Nanobody mutations at a thioesterase interface

The target is a thioesterase from a Gammaproteobacteria bacterium: MKEKFPYPGNPVKVTPEMCDMNGHMNVADYARIFDDGSGELYNDMGFGQEYFKKGFSCFTLEMNIQYLEELLEGQTAFPYYRIIDINPKLIHYGGILLTNEGKLSATNEQMLVHIDMSKRKSSEMPEEMYNNLKLMCEEHNKSGGVDFDLRLKIKK

The starting nanobody, numbered sequentially along its chain, is: EVQLLESGGGLVQPGGSLRLSCAASGFPFYLRSMYWVRQAPGKGPEWVSTIGFSSILIYYADSVKGRFTISRDNSKNTLYLQMNSLRAEDTAVYYCAKGIFEYRIEIGLYRGQGTLVTVSS

This is the structural model for those sequences.
Amino acid sequence: MKEKFPYPGNPVKVTPEMCDMNGHMNVADYARIFDDGSGELYNDMGFGQEYFKKGFSCFTLEMNIQYLEELLEGQTAFPYYRIIDINPKLIHYGGILLTNEGKLSATNEQMLVHIDMSKRKSSEMPEEMYNNLKLMCEEHNKSGGVDFDLRLKIKK
Amino acid sequence: EVQLLESGGGLVQPGGSLRLSCAASGFPFYLRSMYWVRQAPGKGPEWVSTIGFSSILIYYADSVKGRFTISRDNSKNTLYLQMNSLRAEDTAVYYCAKGIFEYRIEIGLYRGQGTLVTVSS
């Protein structure tokens, strides 16, 4: 499973503050873990300080999380990421959250839109950015598709 | 275990050239952006250059643009820095690095042991 998701995020220990009264991790903390752990993927996609200085960014349009196995206080959550699909304006990426034992606890998908910050509007990516992402997407897809039902889709 | 091993540093005269290499292991190098960072004596670390996994996205600090060229060979898990027209202010320990990021605010770098470049008459 994780071999299809080549971008690890930082492991996160589930603390009491992240849990409800039953010791189960809150649904909102899954989203925080997925969001906080995605930085290496975003940077390798080209969304770093140098690109931001050129006046470009990306915003999340949609996030989907599927909750499959609970995470309890004291456990460690291991996030992993990959690109699923792209077009000239959009990036669809996926994530998984594993337990210490390698069981799938949750899945994540995000739909990102490329933004021209000077206009504060969606825009097509510059050619270099798009070509980089196209090659990343192809490389990530060499391991095959994800093993869970996708809920987000780039319409063609 | 991630390992980054820099080599190719040494003493060179102003205007000279050096080529640094970094042997990488313990992670999927061919998928990842790579960095050069340097630290001059008595100063903090300075970002030098970034290269994306496919060598399409390449960035340089203003202080080195036009003189330094970053490159990579994914089949050999090796990162390079060609340094031309060297100046005394380029004297530093040069580190090969990979990104370790926390989302939004901070960019952490995992770096090797470094290789010393001294530019002096």

All structures and binding effects described here are computed predictions, not measurements.

Does I to L at position 56 damage the interface between this binder and the target? No, predicted binding holds. In CDR2, I56 rests against the target's helical residues E128, N131 and N132. Leucine keeps the last two, and its similar size and hydrophobicity probably make it a fair substitute. The starting design remains the template, the best design so far, on which the next step builds.

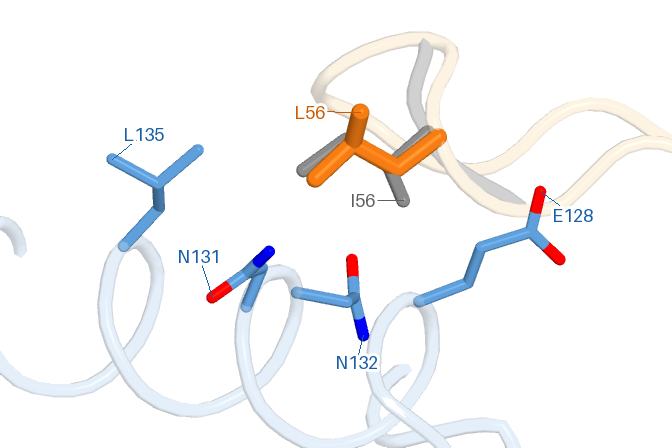
I to L at position 56, with the old side chain gray, the new one orange, and target E128, N131, N132 and L135 blue. Only one of the repeated predictions is pictured each time, with dashes for its possible hydrogen bonds; the text follows the consensus of the predictions, so the two can differ.

Should Y to G at position 103 be considered a gain-of-binding mutation? Yes, it is predicted to gain binding. Y103 in CDR3 lies against target D36, whereas glycine only grazes D36 and G39. Elsewhere, binder R32 and S54 gain hydrogen bonds to target Y7 and N132 respectively, and binder L31 trades its backbone hydrogen bond to Y7 for packing. Removing the ring may let the loops settle more comfortably. G103 joins the template.

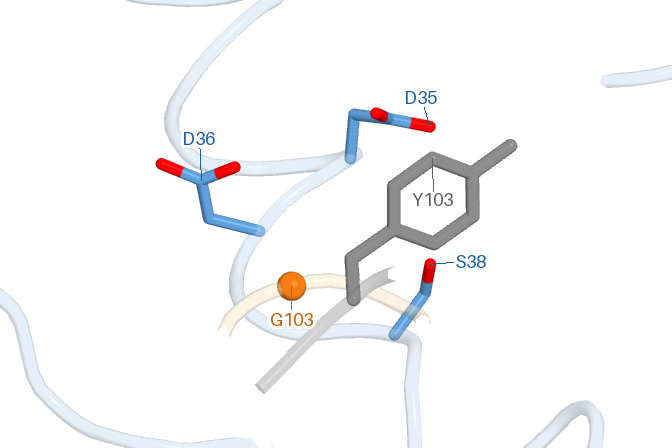
Y to G at position 103, with target D35, D36 and S38.

What does F to W at position 53 do to affinity for the target? It raises predicted affinity. F53 in CDR2 sits on target L135 and M136, a hydrophobic patch on a helix. Tryptophan keeps both, reaches E139 and hydrogen-bonds to N132, suggesting that a larger ring with a donor suits this site. Binder R104 also gains contacts with target D35 and Y93, while binder S33 loses one hydrogen bond to target D44. W53 is carried forward.

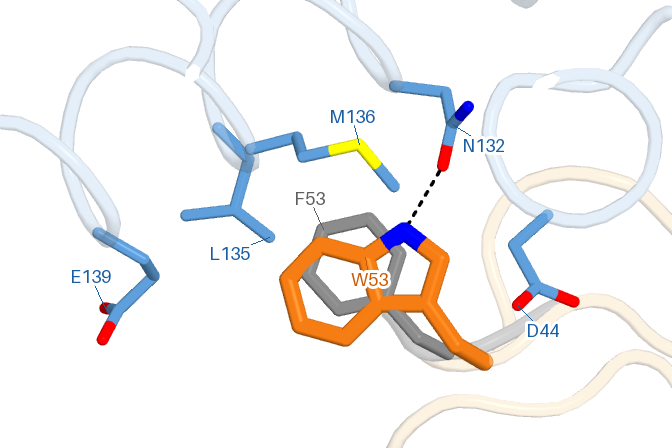
F to W at position 53, with target D44, N132, L135, M136 and E139.

Does binding survive F to K at position 101 intact? No, it is predicted to weaken. F101 in CDR3 covers target G39, E40 and N43. Lysine instead leans on D36 and forms hydrogen bonds with D36 and E40. Despite new packing from CDR1, binder K98 loses its salt bridge to target E40, and binder R104 loses contacts with target D35 and S38. A positive charge apparently cannot replace the ring, even among acidic neighbours. The template keeps F101.

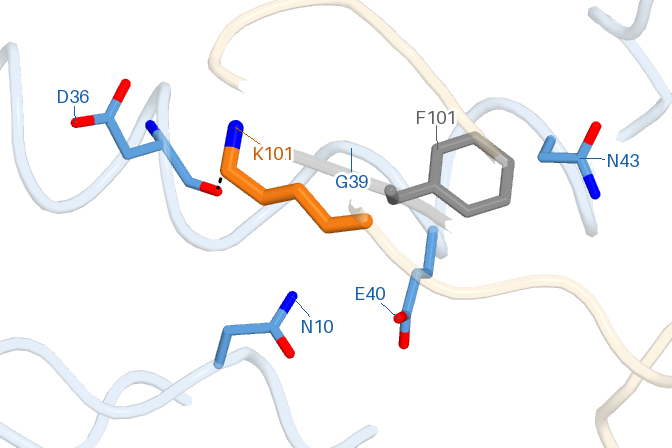
F to K at position 101, with target D36, G39, E40 and N43.

Is E to Y at position 106 expected to be affinity-enhancing or affinity-reducing? It is expected to be neither. E106 in CDR3 hydrogen-bonds to target Q49, and tyrosine packs against that residue instead. One contact may stand in for the other, and binder R104 loses hydrogen bonds to target S38 and Y93 without evident net cost. E106 stays.

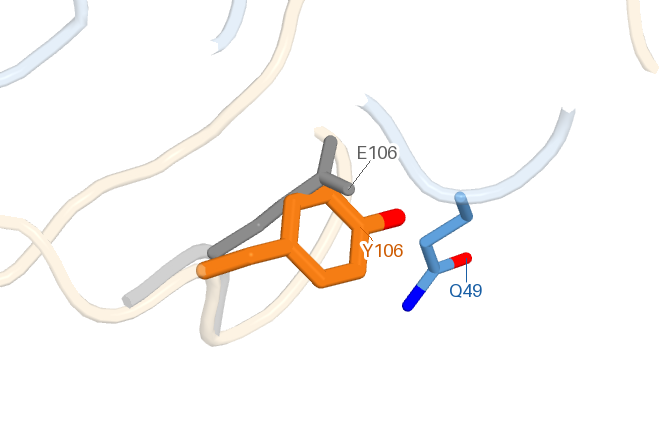
E to Y at position 106, with target Q49.

Is L to D at position 31 tolerated without loss of affinity? No, predicted affinity falls sharply. L31 in CDR1 nestles against Y7 and P8 in a target loop, but aspartate keeps only Y7. Binder S33 regains a hydrogen bond to target D44, while binder R104 loses one to target Y93. The likely problem is a charge, which prefers water, placed against a largely nonpolar surface. The template retains L31.

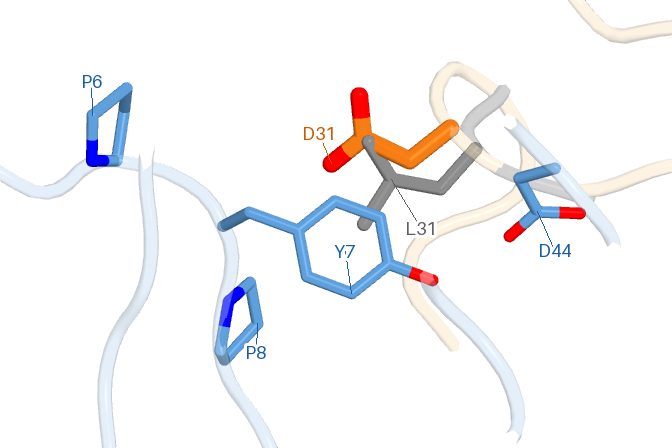
L to D at position 31, with target P6, Y7, P8 and D44.

Does F to T at position 101 damage the interface? Yes, predicted binding suffers. Threonine still touches target G39 and E40 but misses N43, probably because it is too small to span the surface that the ring covers. Binder R104 also switches hydrogen-bond partners, from target S38 and Y93 to T60 and Q110. This step leaves the template unchanged.

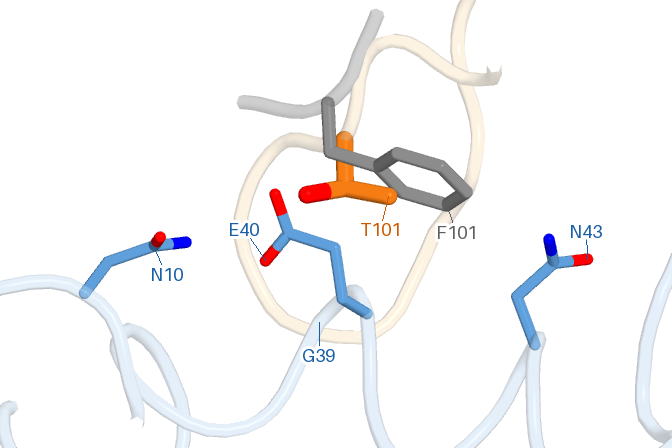
F to T at position 101, with target N10, G39, E40 and N43.

Should G to P at position 103 count as a gain-of-binding mutation? No, a large loss is predicted. Glycine brushes target D36 and G39, while proline finds no lasting contact. Neighbouring binder R104 loses its packing and salt bridge with target D35 and its hydrogen bond to S38, and extra CDR1 packing does not compensate. Since glycine also outperforms tyrosine, the loop may need a small, flexible residue here. G103 stays.

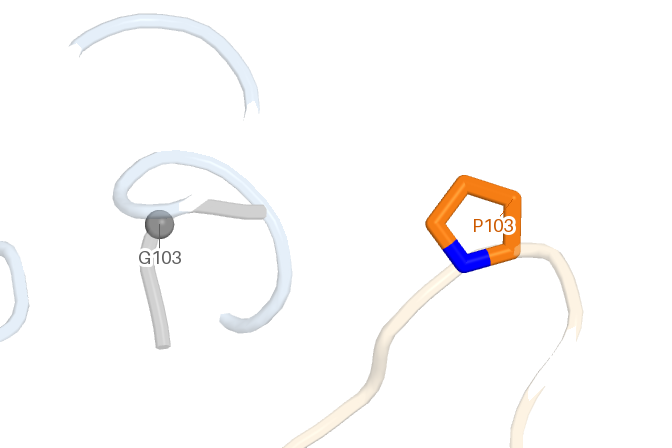
G to P at position 103, with the old binder laid onto the new pose and no target residue close enough to draw.

What does W to I at position 53 do to affinity? It greatly reduces predicted affinity. Tryptophan engages target N132, L135, M136 and E139, but the isoleucine variant cannot be placed reliably, so its contacts are unknown. Plausibly, a shorter side chain with neither ring nor donor covers too little of the helix. The template keeps W53.

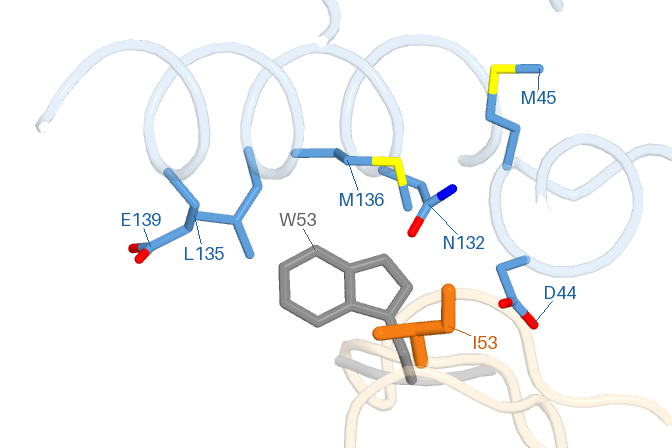
W to I at position 53, laid onto the earlier design's pose, with target N132, L135, M136 and E139.

Does binding survive I to H at position 56 intact? No, modelled binding weakens. In the current template, I56 touches target E128 and N132, while histidine touches N132 and L135. Leucine also gives up E128, without penalty, so the contacts alone do not explain this result. The site may prefer an aliphatic side chain to a polar ring. I56 remains.

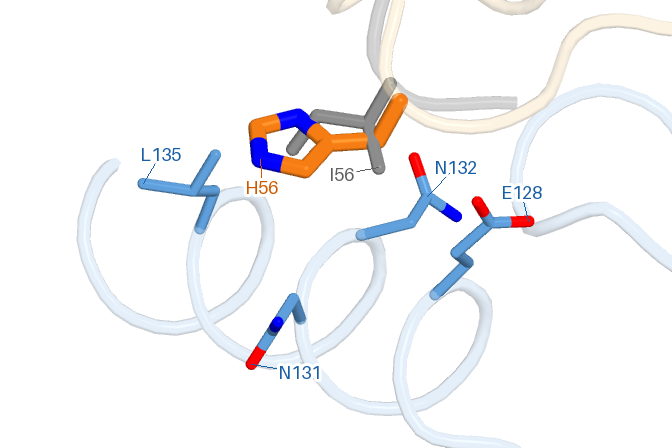
I to H at position 56, with target E128, N131, N132 and L135.

Is Y to R at position 59 expected to enhance or reduce affinity? It is expected to reduce it greatly. Y59 in CDR2 lies against target E50. Arginine might seem a natural partner for that acid, yet the variant has no dependable predicted placement. The flat ring may matter more than an opposite charge, though there are no reliable new contacts to confirm this. Y59 is retained.

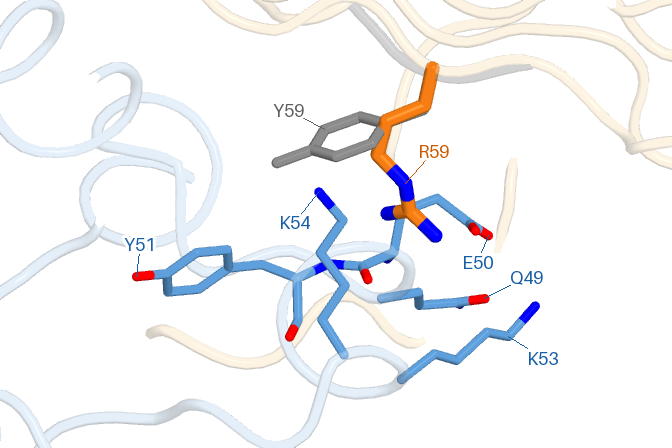
Y to R at position 59, laid onto the earlier design's pose, with target Q49, E50, Y51, K53 and K54.

Is R to Q at position 104 tolerated without loss of affinity? Yes, predicted affinity is about the same. R104 in CDR3 packs against target D35 and Y42, forms a salt bridge with D35, and hydrogen-bonds to S38, Y42 and Y93. Glutamine keeps the packing and the S38 bond, and bonds to the backbone of D35. The salt bridge thus seems dispensable when other polar contacts remain. With no gain, the template keeps R104.

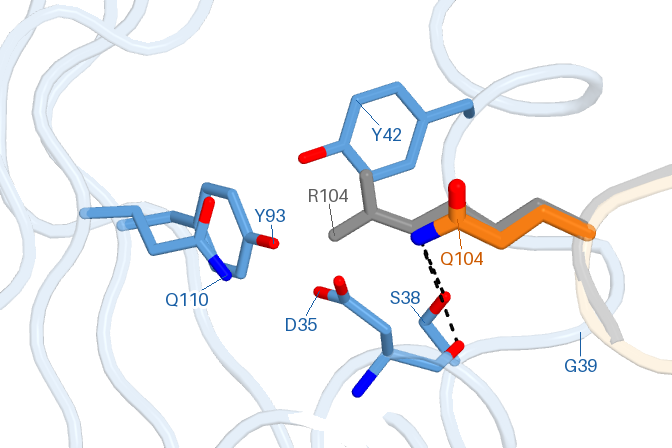
R to Q at position 104, with target D35, S38, Y42 and Y93.

Does L to Q at position 57 damage the interface? Yes, predicted binding suffers badly. L57 in CDR2 fits against target E128, M129 and N132, whereas glutamine only skims D44, M45, G46 and N132. Binder R104 also loses its hydrogen bond to target Y93. A polar amide is probably a poor replacement for leucine's hydrophobic contact with methionine. L57 stays.

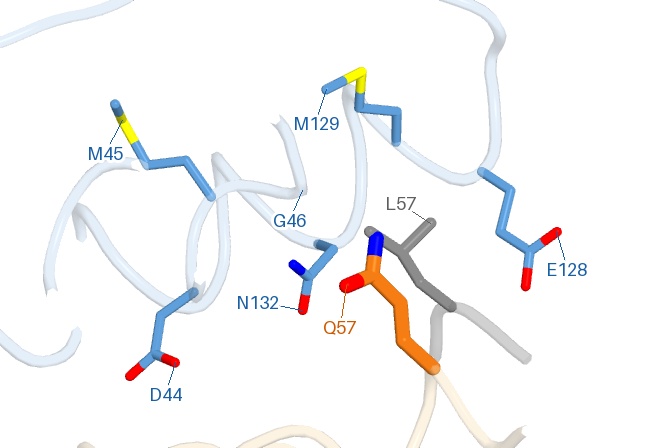
L to Q at position 57, with target D44, M45, G46, E128, M129 and N132.

Should R to E at position 104 be considered a gain-of-binding mutation? No, it is predicted to lose binding. Arginine's salt bridge and hydrogen bonds give way to a negative charge close to target D35. Because the similarly sized but neutral glutamine is tolerated, repulsion is the likely cause. The template is unchanged.

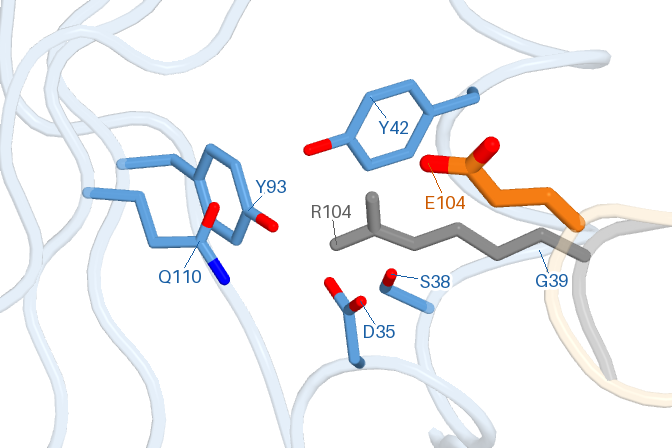
R to E at position 104, with target D35, S38, Y42 and Y93.

What does F to V at position 101 do to affinity? It lowers predicted affinity. Of the ring's target partners G39, E40 and N43, valine keeps only E40, and binder S33 loses its backbone hydrogen bond to target D44. Together with lysine and threonine, this suggests that the site favors a broad ring and that hydrophobicity alone is not enough. F101 remains.

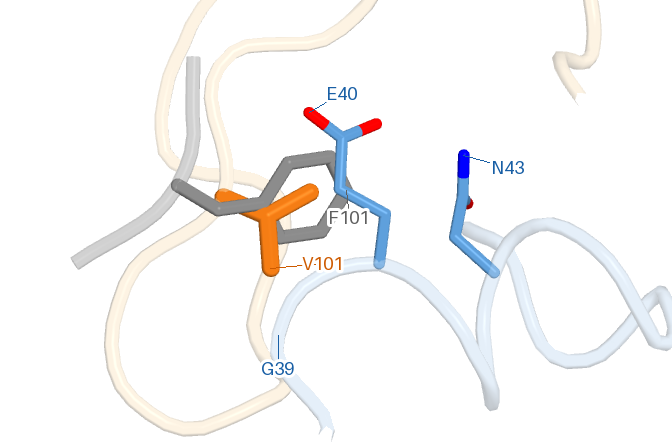
F to V at position 101, with target G39, E40 and N43.

The best design overall combines Y to G at position 103 with F to W at position 53. It is predicted to bind far better than the start, with a confidently modelled interface.

Its sequence is: EVQLLESGGGLVQPGGSLRLSCAASGFPFYLRSMYWVRQAPGKGPEWVSTIGWSSILIYYADSVKGRFTISRDNSKNTLYLQMNSLRAEDTAVYYCAKGIFEGRIEIGLYRGQGTLVTVSS

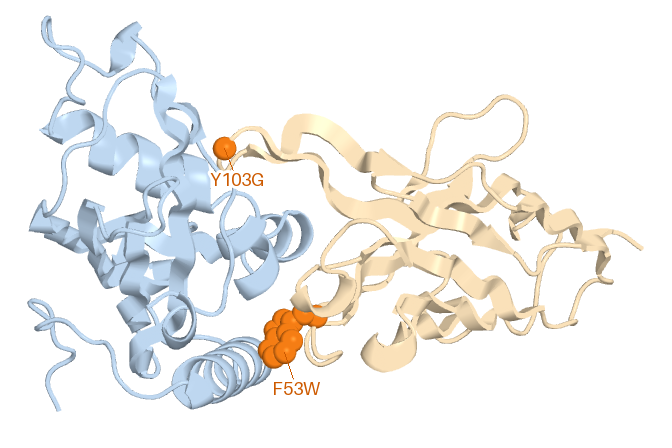
The final complex, with the target pale blue, the binder pale orange and the changed positions 53 and 103 as orange spheres.

Against this target, the predictions favor aromatic and aliphatic packing surrounded by polar contacts. In CDR2, they favor tryptophan at 53 over target L135 and M136, leucine at 57 against M129, tyrosine at 59 against E50, and isoleucine or leucine at 56. They also favor leucine at binder position 31 against target Y7 and P8, and phenylalanine at 101 across target G39, E40 and N43. Binder R32 and K98 supply salt bridges to the acidic surface, although no step tests them.

Elsewhere in CDR3, position 103 does best as glycine, 104 accepts arginine or glutamine, and 106 accepts glutamate or tyrosine. The predictions argue against shrinking the rings at 53 and 101, placing proline at 103, putting an acid beside target D35, or swapping the main packing residues for charged or polar ones, even where an opposite charge lies nearby.